How can a small helical protein grip a surface that mixes hydrophobic side chains, glycine-rich backbone and flexible positive charges? That is the problem posed by this site on a BadM/Rrf2 family transcriptional regulator. Every structure and every effect on binding described here comes from computation, not from measurement.

The target sequence is: MKLNQFTDLGLRTLIYLTQPNRETPFTIGEMASELNVSANHLVKVVHFLARQGWVNTTRGRNGGIVLAKDMLEYQLGTVIRILEERADNSNELVNCHSPECVLIRHCQLKSLLHSAMLNFFEYLNQYTLADAVNNPQSLSALWRIDSLDFPGRSL

The starting 65-residue minibinder is: SSDEEDFEAFLWPVAMAYIGDPDVLAAFAADGEPSDPRIRRLKRRLRRLARELYREEYGDDFVPD

This is the structural model for those sequences.
């Protein structure tokens, strides 16, 4: 079982935006290049994140994208659930109604799988975006960021 | 309308994705009708692309011209 591509890109975008020590916000062009993804896909993801109030966009010559909240305010279970709901409207692991399953009145499988999904998100809600980036030095090396200071990033 | 506002909010990320020159990006962000015909053409082209991407994401319900 894998997270949807949209969810994966949403999470990578939020993690990318935790980088410290930028005088200017990151642009979508920079992010698409460094994440090695289609700019068209990233535009869709950024717009969705902005609708959720998770990122802010700024206009003008030095415009770009920043996190809208402190890293501690992004609960991972909630973030992943909302991204997955956007990616897959049904949220069902099994299809019991198209076609109609002949076992539907005698089967507990749908209920058991639903409960497992709730526990998955509940477990992840013990962690935040800050926990995902608990080693800022490693992230700096990955994105070639030389400083760990946090000059005015909105948290 | 809220759909028009949401589309305009979508257009800005599109511009950031395709405009690398900060001076051109600043001219794109400026209010009102640009005097430079090259900037007017760029706005029309990126608005067209934004409409297509927005329809792919949200469907054909309402997308401003």
């Amino acid at each position: 079982m894998k997270l949807n591509q949209f969810t994966d890109l949403g999470l990578r975008t939020l993690i990318y935006l935790t980088q410290p020590n930028r005088e200017t916000p990151f642009t979508i062009g920079e992010m698409a290049s460094e994440l090695n993804v289609s700019a068209n896909h990233l535009v869709k993801v950024v717009h969705f994140l902005a609708r959720q109030g998770w990122v802010n966009t700024t206009r003008g010559r030095n415009g770009g994208i920043v996190l809208a909240k402190d890293m501690l305010e992004y609960q991972l279970g909630t973030v992943i659930r909302i991204l997955e709901e956007r990616a897959d409207n049904s949220n069902e692991l099994v299809n019991c109604h198209s076609p109609e399953c002949v076992l539907i009145r005698h089967c507990q499988l749908k209920s058991l799988l639903h409960s497992a999904m709730l526990n998955f998100f509940e477990y992840l809600n013990q962690y935040t975006l800050a926990d995902a980036v608990n080693n800022p030095q490693s992230l700096s090396a990955l994105w070639r960021i030389d400083s760990l200071d946090f000059p005015g990033r909105s948290l | 309308s809220s759909d028009e506002e949401d589309f305009e909010a979508f257009l800005w990320p599109v511009a950031m994705a395709y405009i690398g020159d900060p001076d051109v990006l600043a001219a794109f962000a400026a209010d009102g009708e640009p005097s430079d015909p090259r900037i007017r053409r760029l706005k029309r082209r990126l608005r067209r692309l934004a409409r297509e991407l927005y329809r792919e994401e949200y469907g054909d319900d309402f997308v401003p011209d």

Each candidate makes substitutions in the parent sequence, meaning the best binder so far, and is compared with it.

What happens with F28A in binder helix 2 and L53F in helix 3? Predicted affinity is far lower, and no reliable pose emerges. In the parent sequence, L53 rests against target N40 and K44, where a rigid ring may fit poorly. Binder F28 has no lasting target contact, so any cost of shrinking it may involve the binder's own fold.

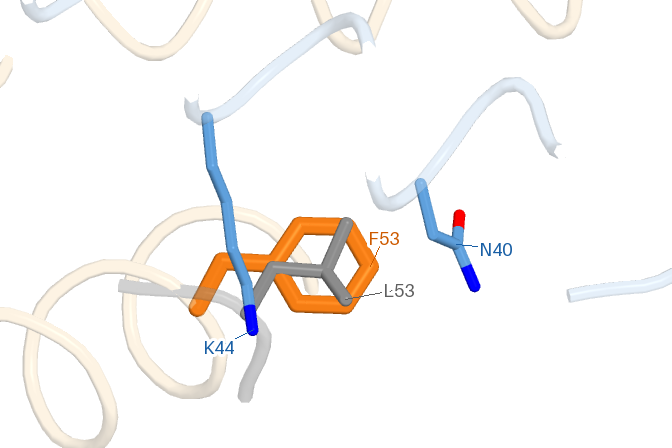
L53F is shown beside target N40 and K44, with the old side chain gray, the new one orange and target residues blue. Each close-up shows one of several predicted models, with close polar atoms joined by dashes; the discussion ignores those that don't recur across predictions.

How do D6N, F10M and L53Q fare together? They are expected to hurt. Neutral N6 loses the aspartate's salt bridge to target R51 and hydrogen bond to H47. F10 spans target V43, K44 and H47, whereas methionine keeps only H47. New hydrogen bonds, from Q53 to target N40 and Y58 to target R51, apparently cannot compensate.

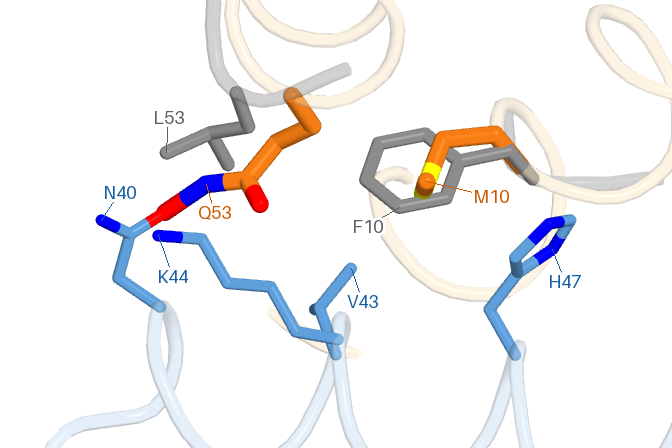
L53Q and F10M appear with target N40, V43, K44 and H47.

What if helix 1 takes F10W and A17Q? This candidate comes out far behind in the prediction. Tryptophan keeps the phenylalanine's partners, while position 17 leaves target I28 for A39 and a hydrogen bond to N40. Binder Y18 and L53 both lose N40, and L53 also loses target K44. Despite new polar contacts elsewhere, the larger side chains may displace useful neighbors.

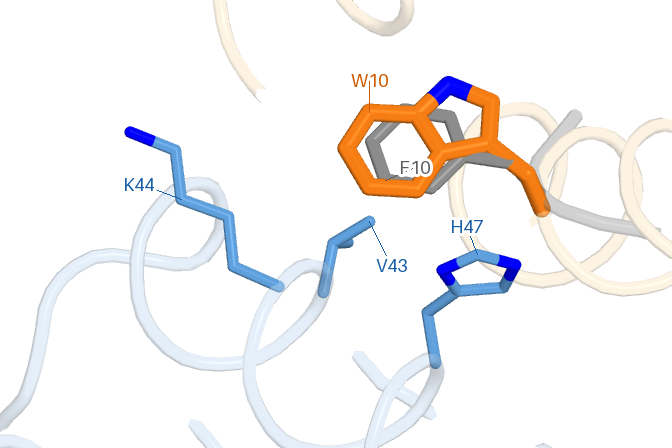
F10W is drawn with target V43, K44 and H47.

Where do the glutamines of P22Q, D23Q and Y58Q lead? The binder is predicted to bind more weakly. Target R61 loses its salt bridge to D23 and its close packing with P22. Q58 merely grazes target R51, whereas tyrosine lies against H47 and R51 and hydrogen-bonds to the histidine. Either region could account for the decline.

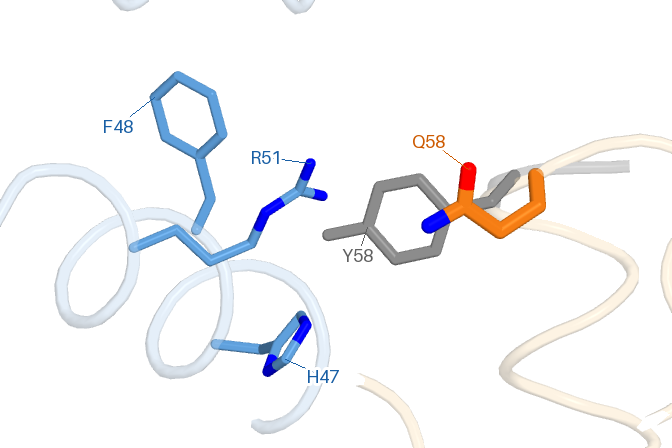
Y58Q is shown near target H47, F48 and R51.

What follows from D6Y, F10T and Y54F? By the model, binding is much less likely, with no dependable arrangement to inspect. Tyrosine lacks the charge that pairs D6 with target R51, and threonine offers far less surface than F10, so both are plausible causes. Binder Y54 only brushes the target to begin with.

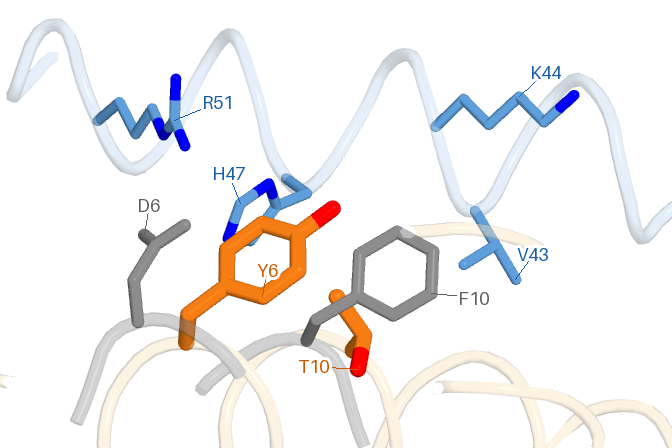
F10T and D6Y are laid onto the parent sequence's pose beside target V43, K44, H47 and R51.

How does the binder respond to V14M, M16Y and L25W? Predicted affinity drops sharply, and the binder's placement becomes uncertain. Originally V14 meets target V43, M16 nestles against target I28, G64 and I65, and L25 skims target G60 and R61. Enlarging all three may crowd a close approach to the target's backbone.

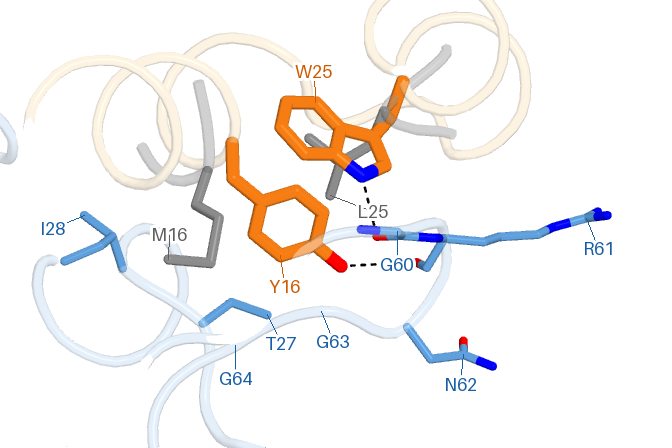
M16Y and L25W appear with target residues including I28, G60, R61 and G64.

What about A9L, F10L and M16R, all in helix 1? They are expected to hurt badly, and they yield no trustworthy complex. A9, which only grazes target H47, grows as its neighbor loses an aromatic ring. Arginine also brings charge to a position facing hydrophobic target I28 and I65, where shedding its water could be costly.

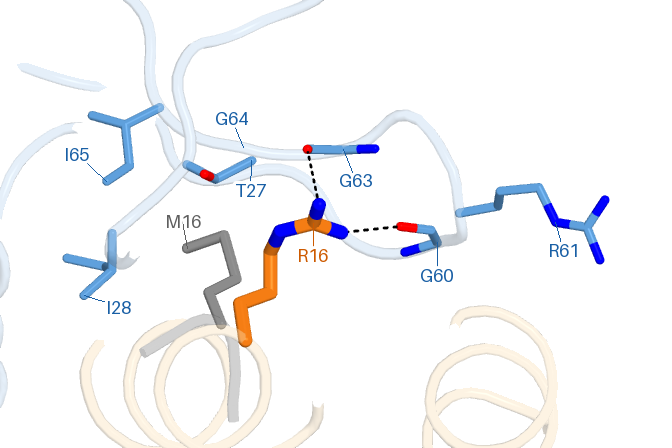
M16R is drawn among target residues including I28, R61, G64 and I65.

What do the compact residues of M16V and A17S do? The candidate is predicted to bind far more weakly, without a settled pose. Both original residues touch target I28. Valine may be too short to replace methionine, serine adds polarity beside a hydrocarbon, and both are poorer helix formers than the residues they replace.

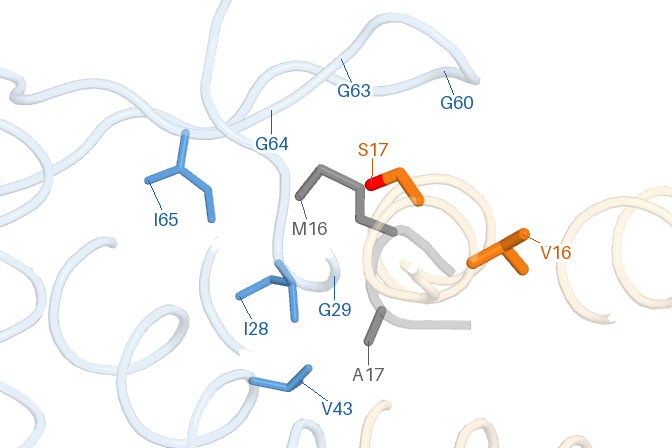
M16V and A17S are shown with target residues including I28, G29, G64 and I65.

How much do E56D and Y58L in helix 3 matter? Predicted affinity is about the same, and the parent sequence stays. The shorter aspartate loses the salt bridge to target K44, while leucine gives up target H47 and scarcely reaches R51. These contacts thus seem dispensable, which hints that the earlier glutamine candidate suffers mainly at target R61, although Q58 and L58 need not behave alike.

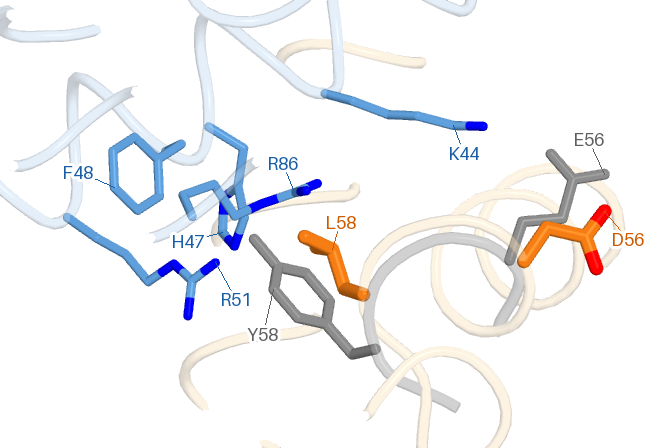
Y58L and E56D appear beside target K44, H47, F48, R51 and R86.

What comes of pairing F10H with D23L? The pair falls far behind in the prediction, leaving the new contacts unresolved. Histidine keeps a ring but is more polar than phenylalanine, perhaps a poor match for target V43. Leucine cannot reproduce the salt bridge from D23 to target R61.

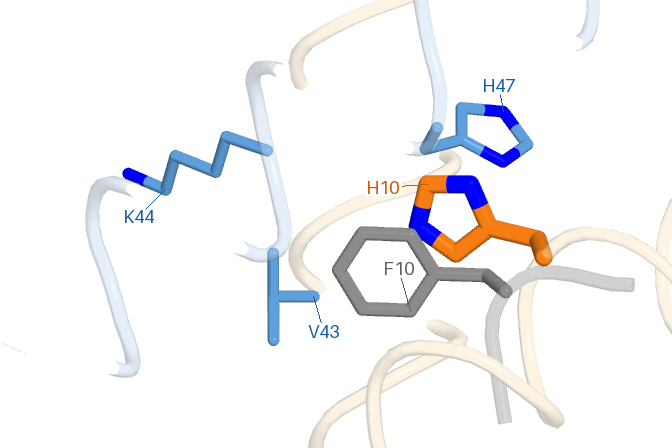
F10H is drawn against target V43, K44 and H47.

And F10S with W12Y? The model makes this candidate much less likely to bind and cannot place it reliably. Serine removes the broad face of F10. W12 lies along target T58, R59 and G60 and hydrogen-bonds to the T58 backbone, a geometry that tyrosine may be unable to copy.

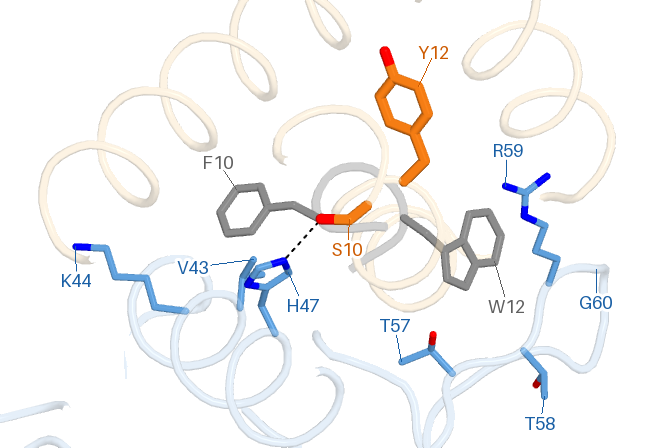
W12Y and F10S appear with target residues including V43, H47, T58 and R59.

What is the effect of M16L with D61E in a binder loop? This candidate is predicted to bind more tightly and becomes the parent sequence. Leucine retains target I28, G64 and I65 and adds G63, while its backbone forms hydrogen bonds with the backbone of target I28 and G29. Nearby, W12 trades target G60 for T57, and P13 eases off target V43. Leucine's shape may seat the helix better. E61 makes no persistent contact, but the two substitutions are not tested separately.

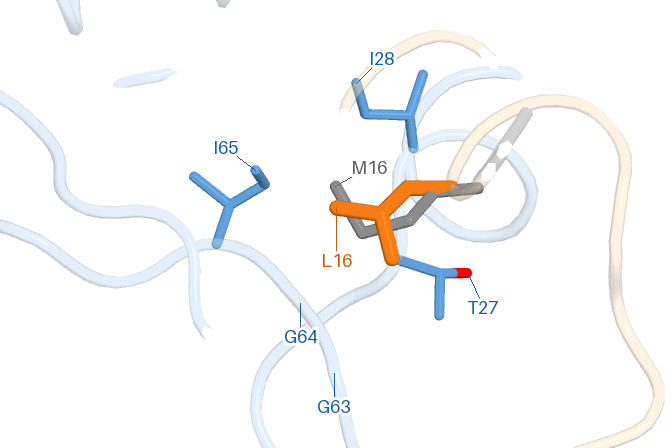
M16L is shown with target T27, I28, G63, G64 and I65.

How does this parent sequence take L16S, A29L and L53A? Computed affinity is much lower, with no convincing pose. Serine and alanine remove hydrocarbon that meets target I28 and K44, respectively, which probably weakens packing. Binder A29 just touches target R59 and G60, where leucine might lack room.

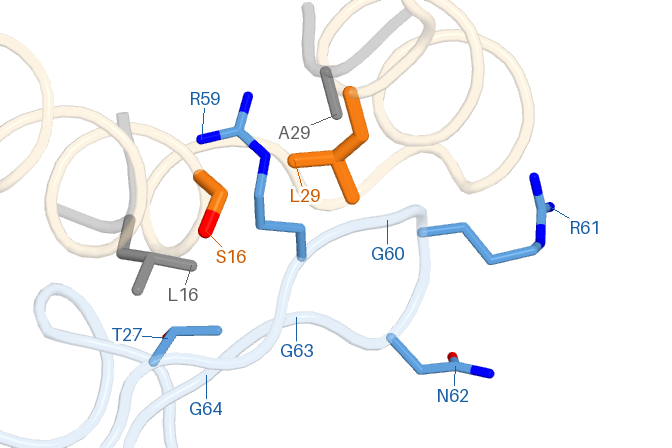
L16S and A29L are overlaid on the parent sequence's pose near target T27 and R59 through G64.

What changes with S2D, A9L and I39V? Together they are expected to hurt. Yet L9 now presses against target H47 and A50, where alanine hardly reaches H47, and binder P13, V14 and A29 also gain contacts. Binder positions 2 and 39 have no stable target partner before or after. The contacts do not explain this result.

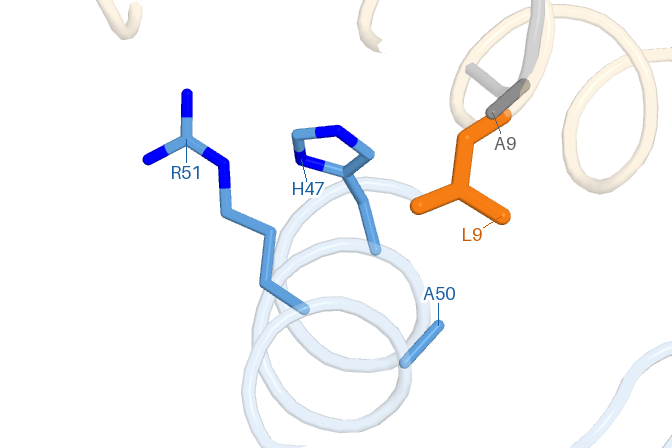
A9L is drawn beside target H47, A50 and R51.

Where do W12T, L25Y and A26T leave the binder? It lands far behind in the prediction. Threonine only skims target T57, T58 and R59, losing tryptophan's packing and its hydrogen bond to the T58 backbone. L16 also loses its hold on target G29 and G63. Y25 gains packing against target R59 and G60, and T26 hydrogen-bonds to the target's R61 backbone, but these gains seem unable to replace the large ring.

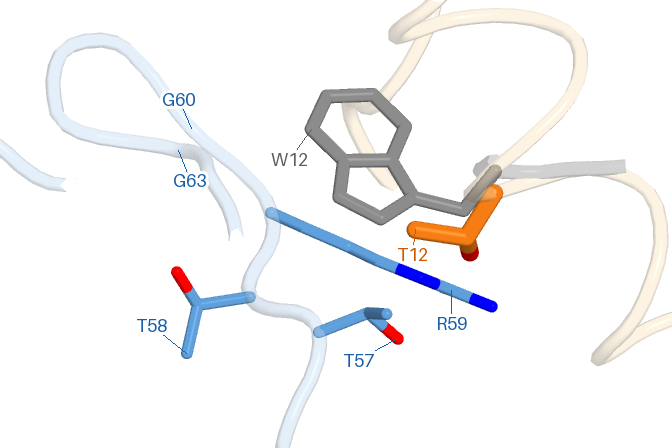
W12T appears with target T57, T58, R59, G60 and G63.

What results from S2D, P13L and D60E? Predicted affinity is higher, and all three are kept. Proline only lightly touches target I28, V43 and V46, whereas leucine settles against I28, V46 and H47. It plausibly fills hydrophobic space while restoring a backbone NH to helix 1. Binder positions 2 and 60 still lack steady target contacts, though a contribution from them cannot be excluded.

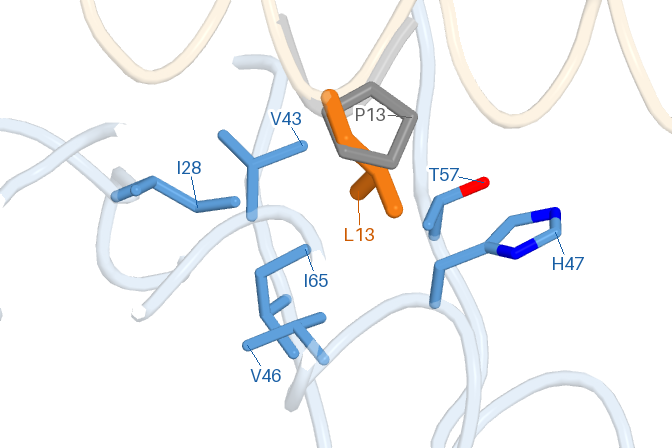
P13L is shown among target I28, V43, V46, H47, T57 and I65.

This last candidate is the best overall. It carries S2D, P13L, M16L, D60E and D61E, has a confidently modelled interface, and is predicted to bind far more tightly than the starting design.

Its sequence is: SDDEEDFEAFLWLVALAYIGDPDVLAAFAADGEPSDPRIRRLKRRLRRLARELYREEYGEEFVPD

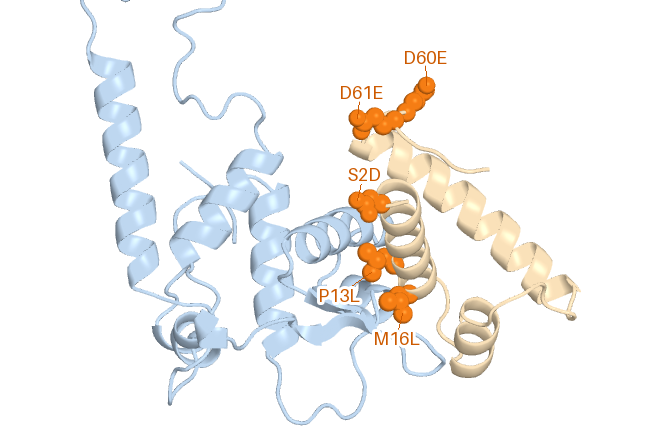
The final complex shows the target in pale blue and the binder in pale orange, with side chains that differ from the start as orange spheres.

The predictions favor a closely fitted hydrophobic face on binder helix 1. Phenylalanine at position 10 covers target V43, K44 and H47, and tryptophan at 12 lies along target T58 and R59. Leucines at 13 and 16 and a small alanine at 17 gather around target I28, with L16 close enough for backbone hydrogen bonds. Around this face, the favored designs keep acidic D6 and D23 opposite target R51 and R61, and L53 against target N40 and K44. Binder positions 56 and 58 appear more forgiving.

Because every candidate combines substitutions, these preferences remain inferences. Within that limit, the predictions argue against replacing the aromatics at 10 and 12, neutralizing the acids at 6 and 23, or putting a short, charged or bulky aromatic side chain at 16.